# Reading the interface between a minibinder and DndE

An aspartate stands out on one helix of our target, a negative charge among leucine, methionine and phenylalanine side chains. The target is the DNA sulfur modification protein DndE from Campylobacterota, or possibly one domain of it, and its partner is a 64-residue helical minibinder.

Here is the target: MIRTTQDIENYIYPLSKMLNLENEPKWVILRFMINISLSLEQPYEEEKIESFDGKEYRLEQITGEGKGSEDFTKLFWDMIEVFDDKTITSKRQLEENLQKHIIRGYLILKTSLKHDSNIFEFLGQDF

Here is the starting binder: MTDEEILARMEEIANKEELTLEESREFISLLKEMAKRGKEAAEEGLKYFRIAKPKILLYQLLNR

Modelled complex:
Amino acid sequence: MIRTTQDIENYIYPLSKMLNLENEPKWVILRFMINISLSLEQPYEEEKIESFDGKEYRLEQITGEGKGSEDFTKLFWDMIEVFDDKTITSKRQLEENLQKHIIRGYLILKTSLKHDSNIFEFLGQDF
Amino acid sequence: MTDEEILARMEEIANKEELTLEESREFISLLKEMAKRGKEAAEEGLKYFRIAKPKILLYQLLNR
């Protein structure tokens, strides 16, 4: 299971509105948070989180495992190994790393994304 | 594959207007291979990753 904080859960809808993705499932927005974190091209440093008081998500919801052309599992797996300089050997390790990237992505977006931001420009910048 | 062959394929993918999921997977797999070959090889591959990055990352939002 991949867990969120209540702060992250409260941000999902506002973020979805900024991205014009209001009609999409919550895990699409969580994938965006993961993508933002991975775009740093920097190893993940441990964030201290007091409580995972949000929601739980199955790995398959986040990655699309088993959904063919919408299955991003290998893409996320490989990106974590490249940018975090890690070897991932289990789905449990993948879950733990995706959870950490959701948290970091949330923090970057909360502090950096403006309502009038261009999404392509935002993703192309150095954070 | 030689370093030159890998980099040529990465350049080819990075210059496409849009990337499929298969092309995105291939690109990251090639970048991973360059990273195994050393720091200089990794830096060469990252040059092309920065061109491809918005297309790879946005595919997941735009194609469902």

Every structure and every change in binding that we discuss is predicted, and none is measured.

That aspartate is Asp78. The binder's second helix lies across it and its neighbors Leu75, Met79, Val82 and Phe83. The third helix runs from the target's Phe83 and Glu41 toward its Phe32 and Phe120. We compare each mutant with the parent sequence, meaning the best design up to that point.

## Along the third helix

We begin with R50Y and L61M, which together are predicted to impair binding. In the parent sequence, binder Arg50 forms a salt bridge with target Glu41, and binder Leu61 rests against target Phe32. Tyrosine removes the charge, and methionine is more flexible than leucine. Either could matter, but the mutant cannot be placed reliably on the target, and we keep neither edit.

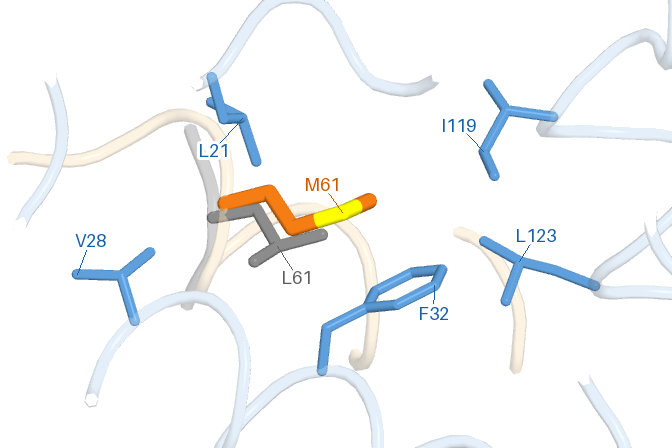
The L61M edit near target Leu21, Val28 and Phe32, with the old side chain in gray, the new one in orange and target residues in blue. These views use one predicted model apiece and draw its polar contacts as dashes; the discussion ignores those that don't recur across predictions.

The pair K53A and R64M is computed to be unfavorable. Binder Lys53 starts with a hydrogen bond to the backbone of target Ser39 and a salt bridge to Glu41, while Arg64, at the binder's tail, pairs with target Glu24. Losing both positive charges is a plausible cause, though there is no dependable model of this complex to check.

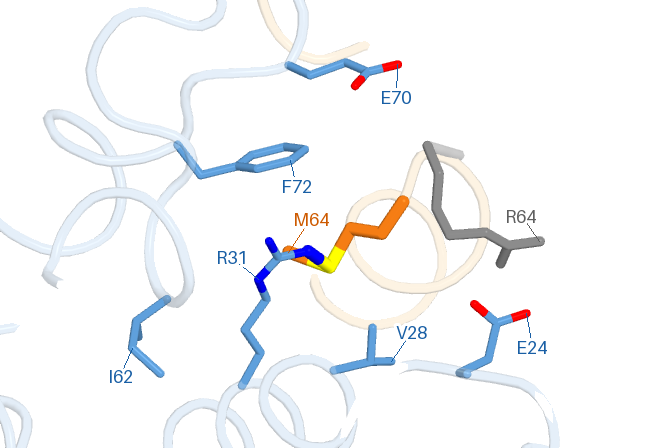
The R64M edit, with target Glu24, Val28, Arg31 and Glu70.

With L62Y, predicted affinity is higher. Leu62, near the end of the binder's third helix, has no lasting contact with the target. Tyrosine lies against target Leu21 and hydrogen bonds to the backbone of Leu19. Nearby, binder Leu61 also picks up target Leu21, and binder Arg64 meets target Val28. The longer, hydroxyl-tipped side chain seems to span a gap that leucine cannot. Tyr62 joins the parent sequence.

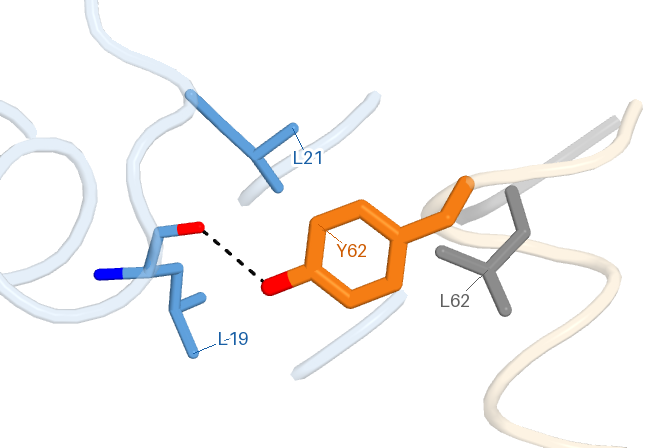
The L62Y edit beside target Leu19 and Leu21.

## Beside the target's Asp78

Combining S29E with Y62L is predicted to impair binding. Ser29, on the binder's second helix, only grazes target Asp78. Glutamate makes a salt bridge with target Lys74, but also brings its negative charge close to that aspartate. Meanwhile, the return to leucine gives up the tyrosine's contacts for a light touch on target Phe120. That reversal could account for the result without any help from the glutamate.

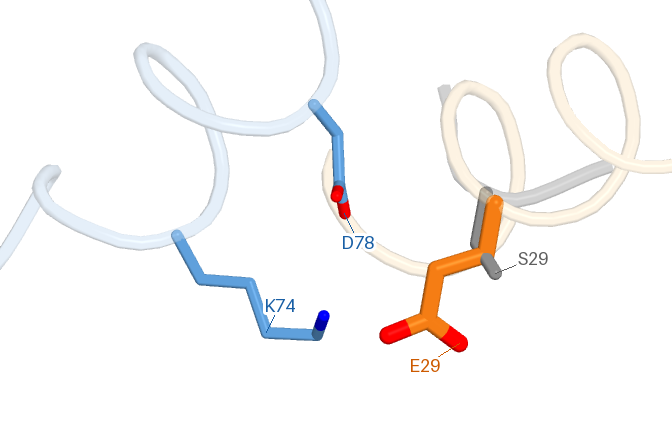
The S29E edit, with target Lys74 and Asp78.

S29K leaves predicted affinity about the same. You might expect lysine to pair with target Asp78, but it only brushes it, as serine does, and binder Leu46 loses its contact with target Phe83. An opposite charge nearby apparently offers little unless the groups actually meet. Ser29 stays.

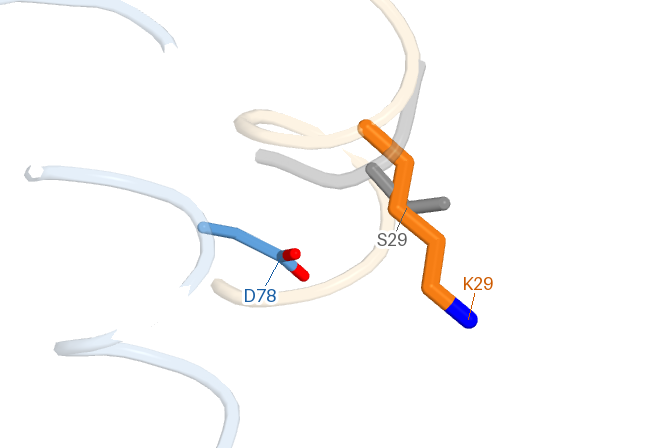
The S29K edit beside target Asp78.

## The hydrophobic patches and their edges

L61R is computed to be strongly unfavorable. Binder Leu61 sits against target Leu21 and Phe32, and with arginine there, no trustworthy bound arrangement emerges. The likely problem is a long, charged side chain giving up water to enter a nonpolar patch.

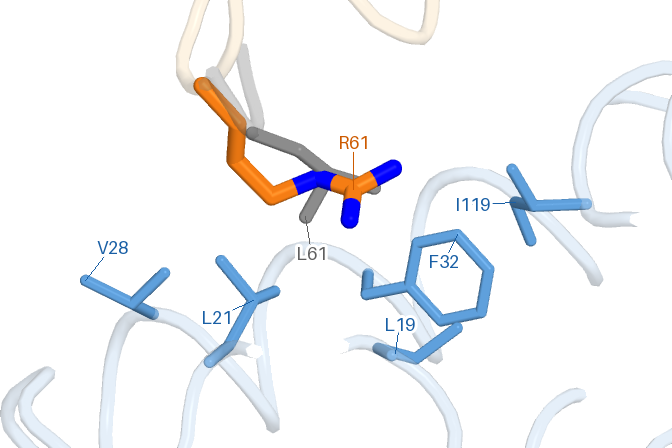
The L61R edit among target Leu19, Leu21, Val28 and Phe32.

Next come I28L and L58I, and predicted affinity is much lower. In the parent sequence, Ile28 fits against target Leu75, Asp78 and Met79, and Leu58 against target Phe120 and Leu123. These swaps preserve size and greasiness while moving a branch point, which suggests that shape matters at one or both sites. The mutant's placement is uncertain, and we cannot separate the edits.

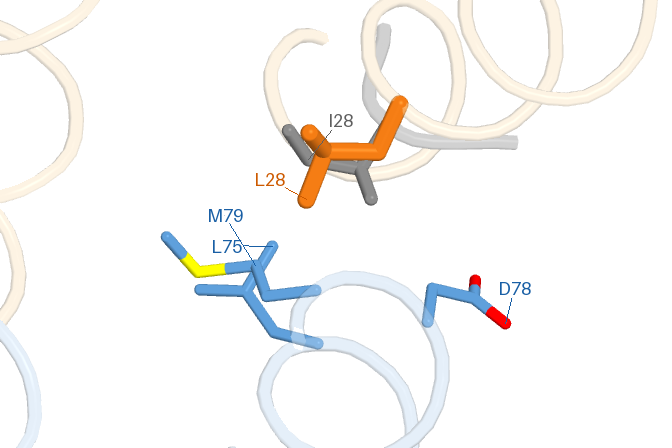
The I28L edit, with target Leu75, Asp78 and Met79.

The mutant carrying R50K and Y62V is computed to be unfavorable. Lysine keeps the charge of binder Arg50 but loses its salt bridge, only skimming target Glu41 and Asp126. Valine makes no consistent contact in place of the tyrosine. Either loss may contribute, and they evidently outweigh the bonds that binder Lys53 regains with target Ser39 and Glu41.

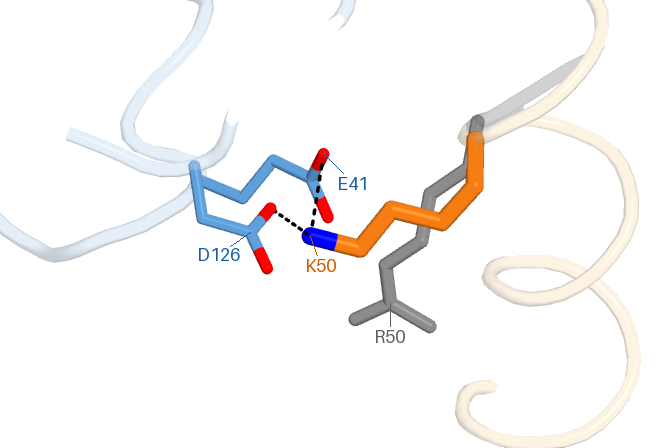
The R50K edit near target Glu41 and Asp126.

I28W is predicted to impair binding severely. Here the binder's Ile28 changes alone, so we can assign the effect to this position. No convincing complex is modelled, but a reasonable inference is that tryptophan's double ring is too bulky for the space isoleucine fills beside target Leu75 and Met79.

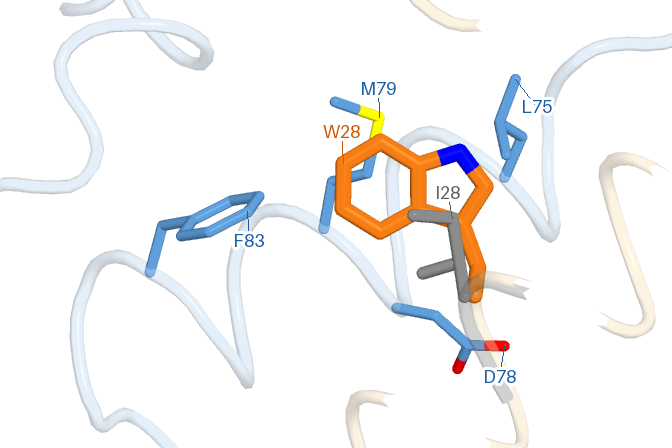
The I28W edit laid onto the earlier design's pose, with target Leu75, Asp78, Met79 and Phe83.

With L21I and K53I together, predicted affinity is far lower. The binder's own Leu21, on its second helix, normally leans on target Ser69 and Phe72. In the current parent sequence, Lys53 touches target Ser39 and hydrogen bonds to the backbone of Gln125. Isoleucine changes the shape of the first side chain and cannot supply the hydrogen bond of the second. Without a reliable structure, the blame stays unassigned.

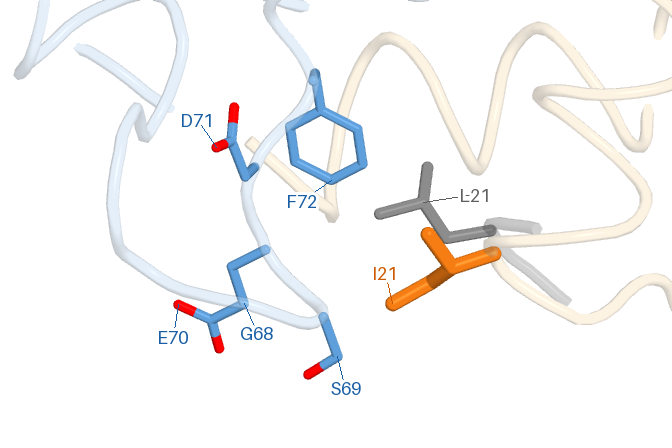
The L21I edit laid onto the earlier design's pose, beside target Gly68 through Phe72.

## Around the target's Leu19 and Leu21

Y62A is computed to be unfavorable. Alanine keeps neither the hydrogen bond to target Leu19 nor the contact with target Leu21. Binder Leu61 also slips off that leucine, and farther away, binder Lys32 and Leu46 lose packing against target Asp78 and Phe83, respectively. This single edit supports the idea that tyrosine helps seat the end of the helix.

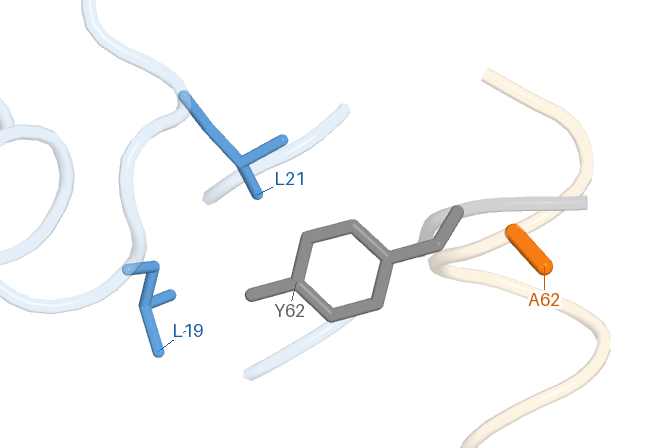
The Y62A edit beside target Leu19 and Leu21.

Pairing L31A with Y62F is predicted to impair binding greatly. Phenylalanine retains the ring but lacks the hydroxyl for bonding to target Leu19. Alanine removes most of binder Leu31, which covers target Val82 and Phe83. The binder has no well-defined position in this model, and with both edits present, we cannot read off the value of the hydroxyl. The parent sequence still carries only L62Y.

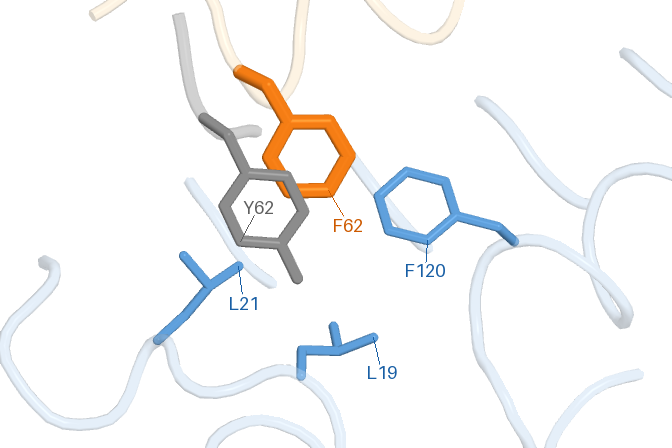
The Y62F edit, with target Leu19, Leu21 and Phe120.

## The second helix near the target's Phe72 and Lys74

R25T is computed to be strongly favorable. Binder Arg25 hydrogen bonds to the backbone of target Asp71, whereas threonine nestles against target Lys74. One turn along, binder Ser29 now hydrogen bonds to target Asp78, although binder Lys32 loses some packing on target Glu81. Perhaps a short, neutral side chain lets the helix settle better, and it also takes a positive charge away from the vicinity of Lys74. We carry Thr25 forward.

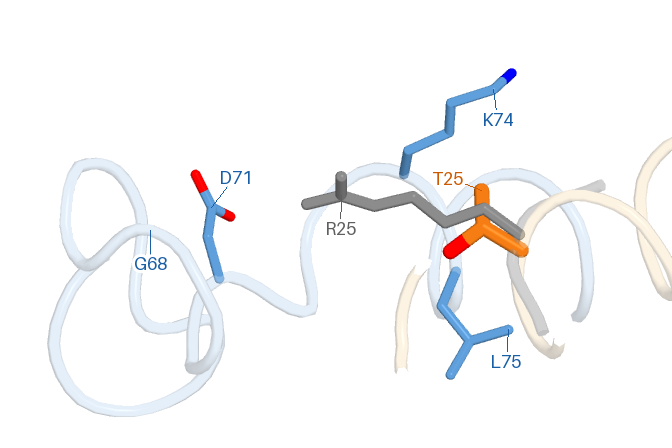
The R25T edit among target Gly68, Asp71, Lys74 and Leu75.

For L21P with S29E, predicted affinity is much lower. Proline still touches target Ser69 and Phe72, though it can strain a helix. Glutamate again pairs with target Lys74, but now it replaces a hydrogen bond to Asp78 with a close approach of like charges. Binder Lys32 also loses packing on that aspartate, and binder Tyr59 loses its hydrogen bond to the backbone of target Ser69. Repulsion, backbone strain or both may be responsible, and neither edit is kept.

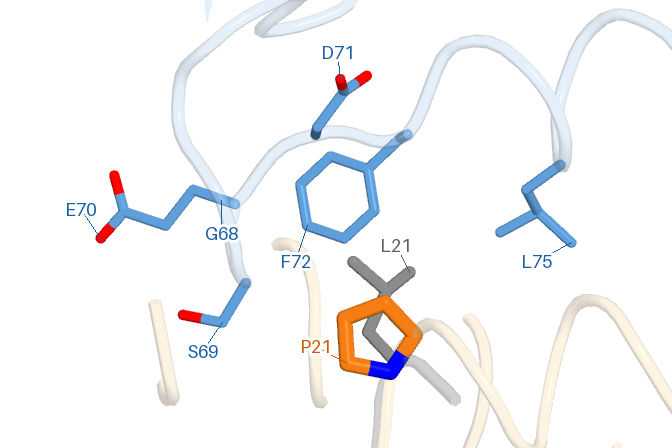
The L21P edit near target Ser69, Asp71, Phe72 and Leu75.

## Around the target's Val82 and Leu123

A42L and P54N, both on the third helix, are together predicted to improve binding greatly. Binder Ala42 has no persistent target contact, and leucine just reaches target Val82. Binder Pro54 lies against target Phe120 and Leu123, while asparagine keeps the Leu123 contact and adds a hydrogen bond to its backbone. Binder Phe49 gains target Ser39 and Met79, and binder Ile56 gains target Leu75, even as binder Lys53 lets go of target Ser39 and Gln125. Removing a proline from mid-helix may let the whole segment fit better, but neither edit is tested alone. Both enter the parent sequence.

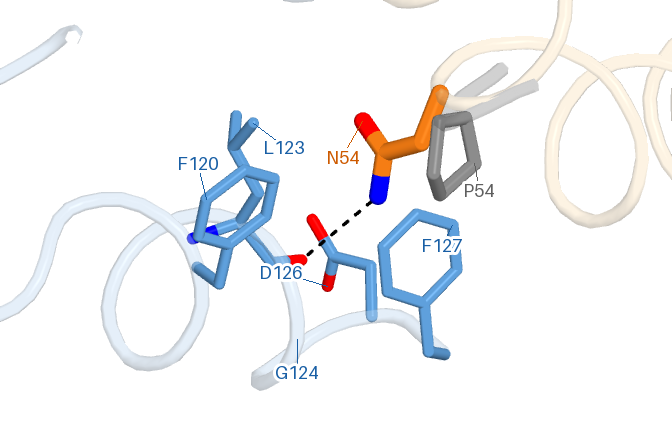
The P54N edit, with target Phe120, Leu123 and Asp126.

L31V is computed to be unfavorable. Binder Leu31 reaches both Val82 and Phe83 on the target, whereas valine makes only glancing contact with Val82. Binder Phe49 also loses target Ser39. The position seems to need leucine's length, which is consistent with the earlier mutant containing alanine here. Leu31 stays.

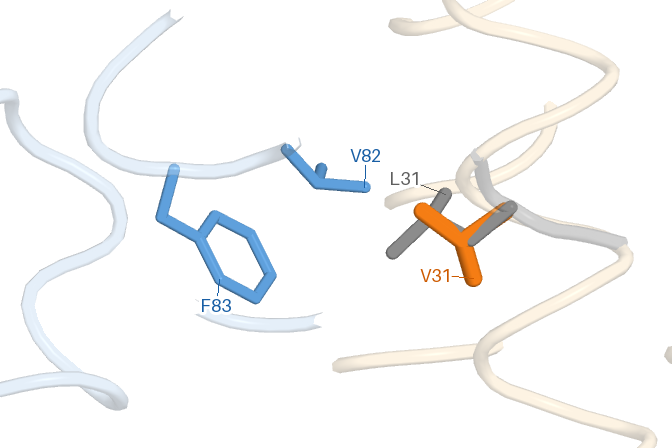
The L31V edit beside target Val82 and Phe83.

## The interface as a whole

The best design of the series carries R25T, A42L, P54N and L62Y. Its predicted affinity is much higher than that of the starting binder, and its interface is modelled with confidence.

Here is its sequence: MTDEEILARMEEIANKEELTLEESTEFISLLKEMAKRGKEALEEGLKYFRIAKNKILLYQLYNR

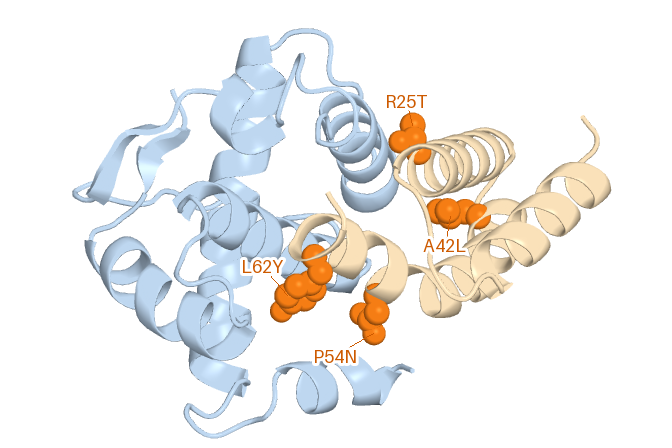
The whole final complex, with the target in pale blue, the binder in pale orange and the side chains that differ from the start as orange spheres.

So what does this target want? The predictions favor closely fitted hydrophobic side chains: binder Ile28 against target Leu75 and Met79, binder Leu31 against target Val82 and Phe83, and binder Leu61 against target Leu21 and Phe32. The binder's Phe49, Ile56, Leu57 and Leu58 extend that surface in the model, though none is varied alone.

Around it, they favor neutral polar side chains. On the binder, that means tyrosine at 62 to reach the backbone of target Leu19, and a compact threonine at 25, with Ser29 bonding to target Asp78. Asparagine at 54, bonding to the backbone of target Leu123, is favored jointly with leucine at 42. The modelled interface also keeps salt bridges from binder Lys32, Arg50 and Arg64 to the target's acidic residues, although their separate worth is unknown.

The predictions argue most directly against a bulky ring at binder position 28, a positive charge at 61, and shorter side chains at 31 or 62. With less certainty, because the edits come in pairs, they also discourage an acid beside the target's Asp78 and treating leucine and isoleucine as interchangeable.